Reading substitutions in a nanobody designed against a KTSC domain protein

The target is a KTSC domain-containing protein from Roseomonas: MPQLNSSAIERIEHDPGSSLLAVWFRQESGRQRGPYLFQGVPRMLYEEFARSPSPGSFYNRRIKDRFRIAAWTDDPAGASLPGP

The starting binder is a 124-residue nanobody: QVQLVESGGGSVQAGGSLRLSCAASGSTLSSYIMAWFRQAPGKGREGVAVIFGTITDYDAVKGRFTISQDNAKNTLYLQMNSLKPEDTAMYYCAATVIDSTGSVRRPRYDPDYWGQGTQVTVSS

Here is the predicted structure of the unmutated complex.
């Protein structure tokens, strides 16, 4: 169930060479936020994320605050990690 | 450490295409998060595209631009199609060290290295 004012996971990608995970969020306005780049994410964890029937819950349980964020984002509001 | 030199800018009619190049020396592009930024007259600098390995993303260009990287030539590219007058800007190549900060101390608005820029002018 989506929450009011919550963000939804729009897109995820993983670079196997560097173990970077990229996550994009869609706000209720339809505006995309991201990418947020997480360092050191194993390919298997990415594959679990990609198959999850509940990506927002997966992000909160397994990704959020568990991996260091790389320095790149193009949105000042993105300095705070959004939660679904 | 890395030097970045943009080329390929110029004047073009609306609807036209340009390919920008960013030649790197002193370090290997694959070690950086590479990006194109642009700055129109009287406006702030804004991100256009980013690439790292297989990860890419784009801002405000809605499928018209393609970022790519040739590691053998140590060169970053921006293919710009269907150009519009609002694309008129100075375009910059930029590099951010992945391990320099994963924290808020070094926001991505301040990449570690910048090129000098190349002007793109699109006439209606």
């Amino acid at each position: 169930m989506p929450q009011l004012n919550s963000s939804a996971i729009e897109r995820i990608e993983h670079d196997p060479g560097s173990s970077l995970l990229a996550v994009w969020f869609r706000q209720e306005s339809g505006r995309q936020r991201g990418p947020y780049l997480f360092q050191g994410v194993p390919r298997m964890l990415y594959e679990e994320f990609a198959r999850s029937p509940s990506p927002g819950s997966f992000y909160n349980r397994r990704i959020k605050d568990r991996f260091r964020i790389a320095a790149w984002t193009d949105d000042p509001a993105g300095a705070s990690l959004p939660g679904p | 450490q890395v030097q970045l030199v943009e080329s390929g800018g110029g004047s073009v009619q609306a609807g036209g295409s340009l390919r920008l190049s960013c030649a790197a020396s002193g370090s290997t592009l694959s070690s950086y998060i590479m990006a194109w930024f642009r700055q129109a007259p009287g406006k702030g600098r804004e991100g256009v595209a980013v690439i790292f390995g297989t990860i890419t993303d784009y801002d405000a260009v809605k499928g018209r631009f393609t970022i790519s990287q040739d590691n053998a030539k140590n060169t970053l590219y921006l293919q710009m199609n269907s150009l519009k007058p609002e694309d008129t800007a100075m375009y910059y190549c930029a590099a951010t060290v992945i391990d320099s900060t994963g924290s808020v101390r070094r926001p991505r608005y301040d990449p570690d290295y910048w090129g000098q820029g190349t002007q793109v002018t699109v006439s209606s």

The site lies across target strands carrying R11, E13, H14, D15, L20, A22, W24, Q32, L37 and Q39, and loops carrying P16, G34, P35, R68 and A70 through P76. All structures and binding outcomes here are computed, not measured.

Numbering runs sequentially along each chain and follows no antibody scheme. Each step makes substitutions in the template, the best binder so far, mostly in or near its recognition loops, CDR1 to CDR3. The first template is the starting binder, which has no reliable placement on the target.

Step 1. Following T54Y in CDR2, the target is predicted to be bound about as well as by the template. A small hydroxyl side chain becomes a large aromatic one, but neither version settles into a trustworthy pose. T54 stays.

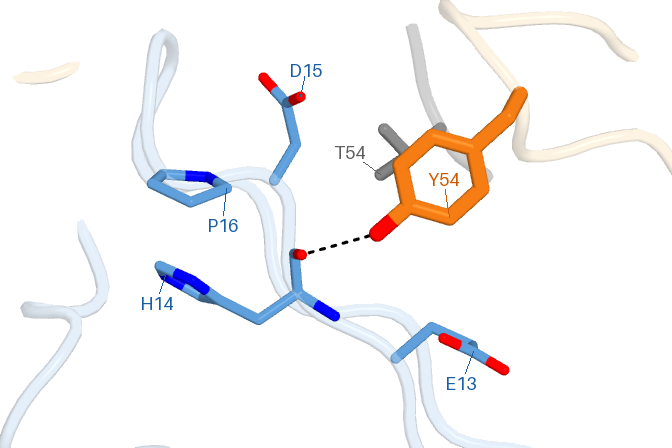
T54Y near target E13, H14, D15 and P16, with the old side chain gray, the new one orange and target residues blue. Each close-up shows one of several predicted models, with close polar atoms joined by dashes; only those that persist from model to model count as bonds in the text.

Step 2. Binding is evaluated for T54S, I55D and D59T in CDR2, which together hurt predicted binding. Trading hydrophobic isoleucine for charged aspartate may be costly, but the poses are uncertain and the substitutions cannot be separated. None is kept.

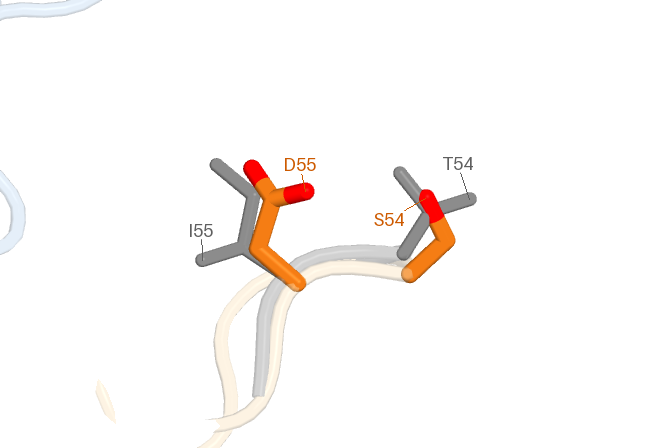
I55D and T54S, with the old binder laid onto the new pose and no target residue close enough to draw.

Step 3. Applied to this binder, T101S in CDR3 is predicted to be roughly neutral. Serine keeps the hydroxyl and drops a methyl group. The placement remains unresolved, and the template stands.

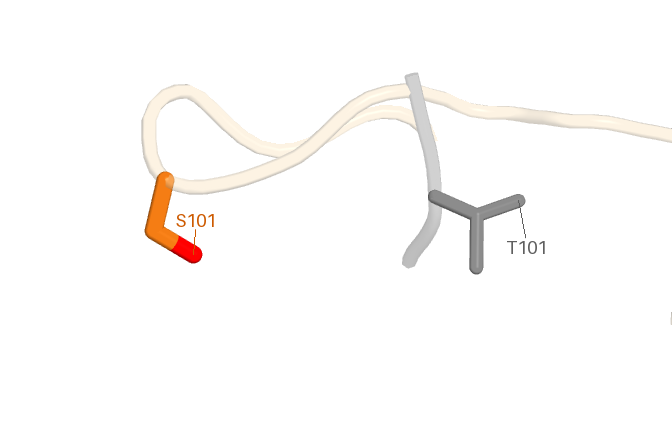
T101S, with the old binder laid onto the new pose and no target residue within drawing range.

Step 4. With V50I in place in CDR2, the target is expected to be engaged about as well as by the template. The side chain grows by one carbon, with no dependable contacts before or after. The template keeps valine.

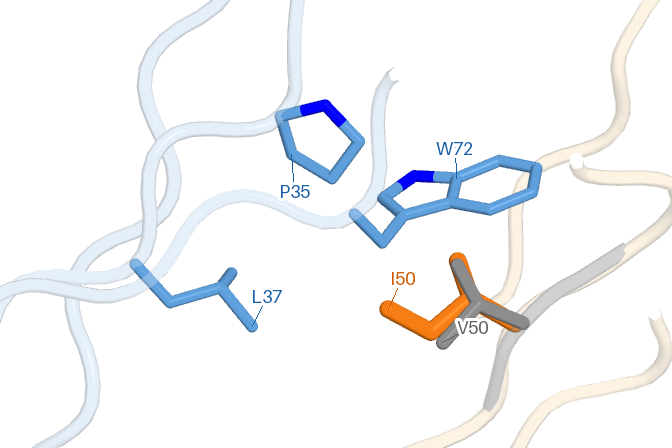
V50I with target P35, L37 and W72.

Step 5. With F52N and I55V, the binder is predicted to hold the target less firmly. Both reduce the hydrophobic surface of CDR2, a possible cause that the uncertain poses cannot confirm. The pair is dropped.

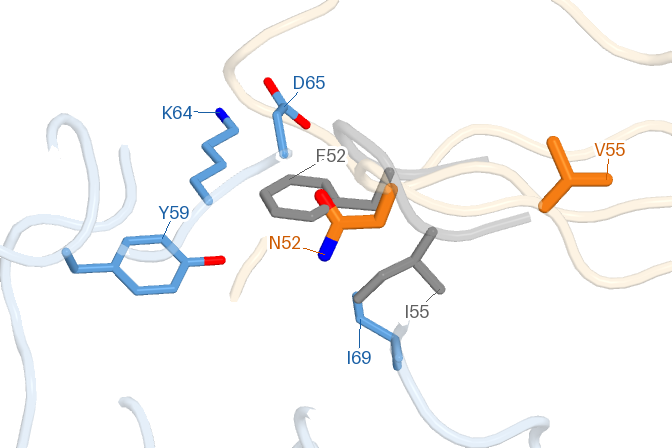
I55V and F52N with target Y59, K64, D65 and I69, the old binder laid onto the new pose.

Step 6. Following I33V in CDR1, predicted binding is about the same as the template's. Shortening this hydrophobic side chain leaves the pose undefined, and I33 stays.

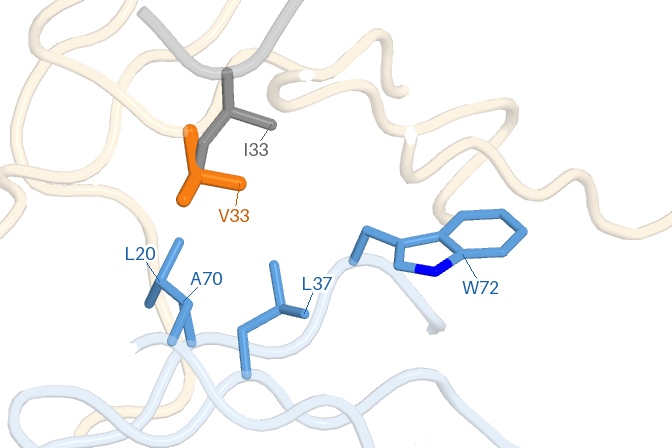
I33V with target L20, L37, A70 and W72.

Step 7. Binding is evaluated for F52L and I55V, which lower computed binding and are not kept. No reliable contacts explain this. Step 5 also contains I55V, making it a suspect, though neither step tests it alone.

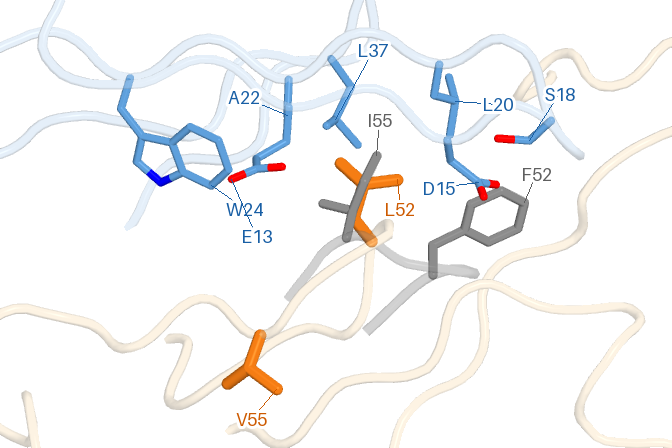
F52L and I55V with target residues including D15, L20, A22 and W24.

Step 8. Applied together, T54R and D57N in CDR2 and R108G in CDR3 are predicted to be detrimental. Each alters a charge, but without a settled pose the loss cannot be traced to a contact. The template is unchanged.

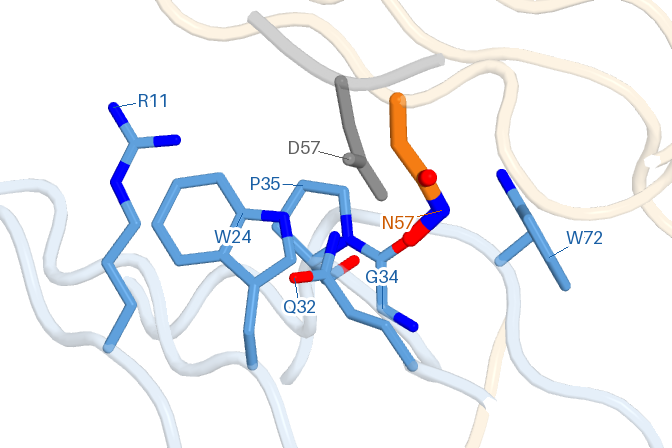
D57N with target residues including R11, W24 and Q32.

Step 9. With F52L, S100L and T101D in place, the target is predicted to be engaged better than by the template. A credible pose now appears. In CDR2, L52 rests against target L20 and W72, a natural hydrophobic match. In CDR3, L100 lies against target Q39, while D101 only grazes target R68.

The contacts suggest that the leucines matter more than the aspartate, but no substitution is isolated here. All three enter the template.

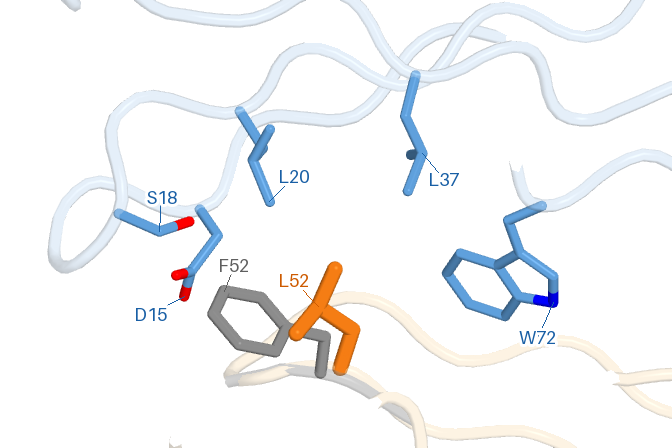
F52L with target D15, S18, L20, L37 and W72.

Step 10. With I55V, the binder is predicted to hold the target far less firmly. Binder I55 nestles among target H14, D15, A22, W24 and W72, whereas the valine variant cannot be placed reliably. Isoleucine's extra carbon probably fills space that valine leaves empty. This supports the suspicion from steps 5 and 7, and I55 stays.

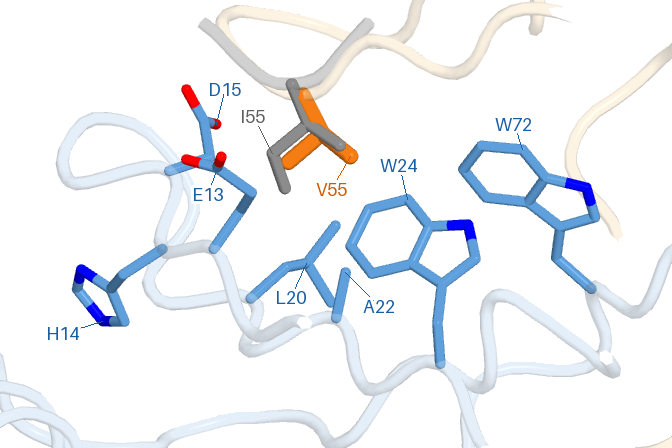
I55V with target residues including H14, D15, A22, W24 and W72.

Step 11. Following I98L and P107N in CDR3, the target is predicted to be bound better than by the template. Binder I98 has no steady contact, and L98 merely brushes target L20 and W72. Binder P107 packs against target W72, while N107 only skims target W72 and T73.

The larger changes are next door. Binder R106 gains backbone-to-backbone hydrogen bonds with target A71 and T73, and binder R108 gains packing against target W72. In exchange, binder I55 leaves target W72, binder V104 leaves target A71, and R106 loses its hydrogen bond to the backbone of target P76. Proline restricts backbone shape, so removing it may free CDR3 to pair with the target loop. Both substitutions are carried forward.

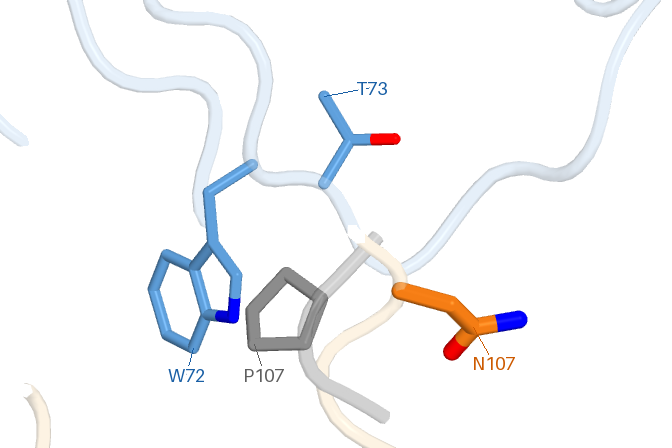
P107N with target W72 and T73.

Step 12. Binding is evaluated for R108E, which greatly hurts predicted binding. Binder R108 hydrogen-bonds to the backbone of target G34 and lies against target W72 and D74; with glutamate, the reliable pose disappears. Glutamate cannot donate that bond and would bring negative charge near D74, either of which could explain the loss. R108 stays.

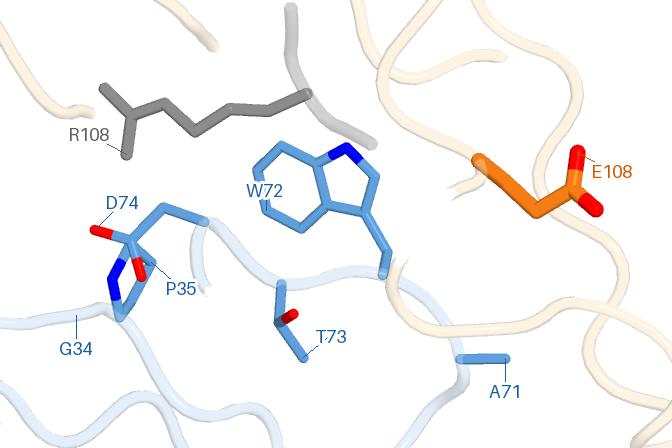
R108E laid onto the earlier design's pose, with target residues including G34, W72 and D74.

Step 13. Applied to this binder, D57G, R106Y and R108W are predicted to be strongly detrimental. Binder D57 forms a salt bridge with target R11 and both hydrogen-bonds to and packs against target W24. Binder R106 and R108 hold the loop around target W72. The variant has no dependable pose.

Glycine removes the acidic side chain and the aromatics remove positive charges, so any of the three could be responsible. All are discarded.

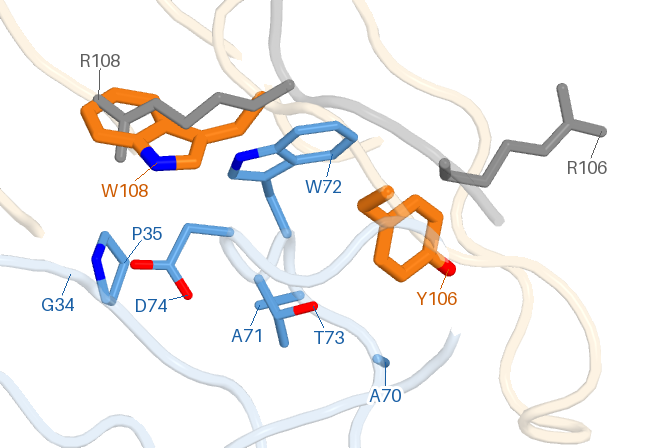
R108W and R106Y with target residues including G34, A71, W72, T73 and D74.

Step 14. With V50I in place, the target is expected to be engaged better than by the template. Binder V50 touches target W72, whereas I50 reaches target P35, and binder T96 now meets W72. The longer side chain plausibly improves the hydrophobic fit, and it joins the template.

The same substitution is about neutral in step 4. An extra carbon may pay off only once the surrounding interface holds it against the target.

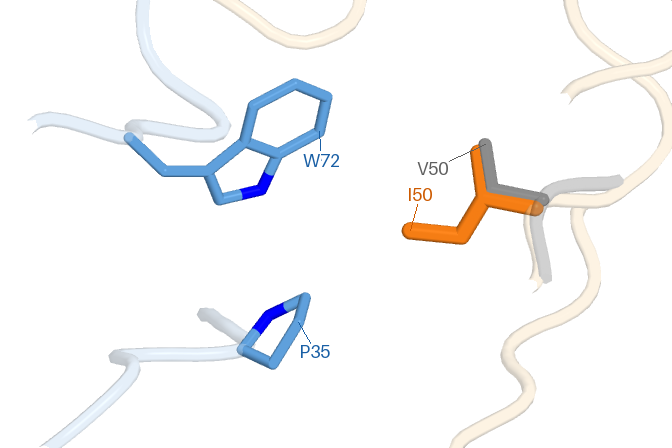
V50I with target P35 and W72.

Step 15. With N107P, the binder is predicted to hold the target far less firmly. Binder N107 rests on target T73, while proline shifts to target W72. Binder I50 slips from target P35 back to W72, binder T96 loses W72, and binder R106 loses its backbone bond with target A71.

This reversal tests position 107 alone, and it supports the inference from step 11 that proline hinders backbone pairing. N107 stays.

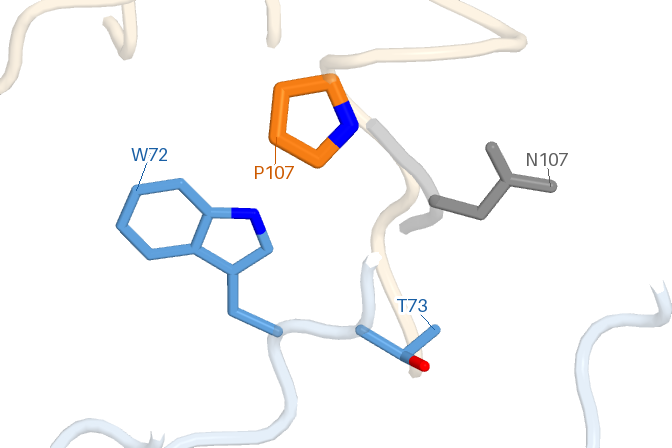
N107P with target W72 and T73, the old binder laid onto the new pose.

Step 16. Following R105Y in CDR3, the target is predicted to be bound better than by the template. Binder R105 makes only glancing contact with target A71 and T73, while Y105 lies against both and against target W72. A flat, rigid ring probably covers this loop better than a flexible, charged chain. The substitution is kept.

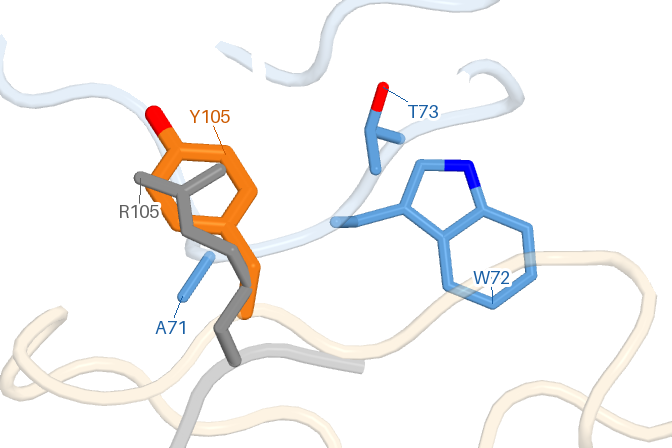
R105Y with target A71, W72 and T73.

The best design overall carries V50I, F52L, I98L, S100L, T101D, R105Y and P107N. It has a confidently modelled interface and is predicted to bind far better than the starting binder.

Its sequence is: QVQLVESGGGSVQAGGSLRLSCAASGSTLSSYIMAWFRQAPGKGREGVAIILGTITDYDAVKGRFTISQDNAKNTLYLQMNSLKPEDTAMYYCAATVLDLDGSVYRNRYDPDYWGQGTQVTVSS

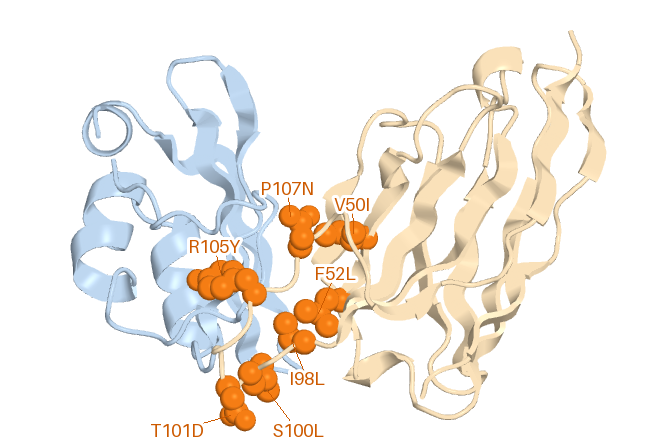
The whole final complex, with the target pale blue, the binder pale orange and side chains that differ from the start as orange spheres.

Around the target's strands, the predictions favor closely fitted aliphatic side chains from CDR2: I50 against target P35 and W72, L52 against target L20, and especially I55 among target H14, D15, A22 and W24. Polar contacts border them. Binder T54 hydrogen-bonds with target H14 and D15, the backbone of binder T56 bonds to target R11, and the acidic binder D57 engages target R11 and W24, although none of these polar contacts is tested alone in a reliable pose.

Along the target's W72 loop, the predictions favor a CDR3 that pairs backbone to backbone through R106 and R108, with an aromatic ring at 105, asparagine at 107 and arginine at 108. Binder I33 adds packing against target W72, and binder L100 meets target Q39. They argue against shortening binder I55, putting proline at 107 or an acid at 108, and replacing binder D57, R106 and R108 together with glycine and aromatics.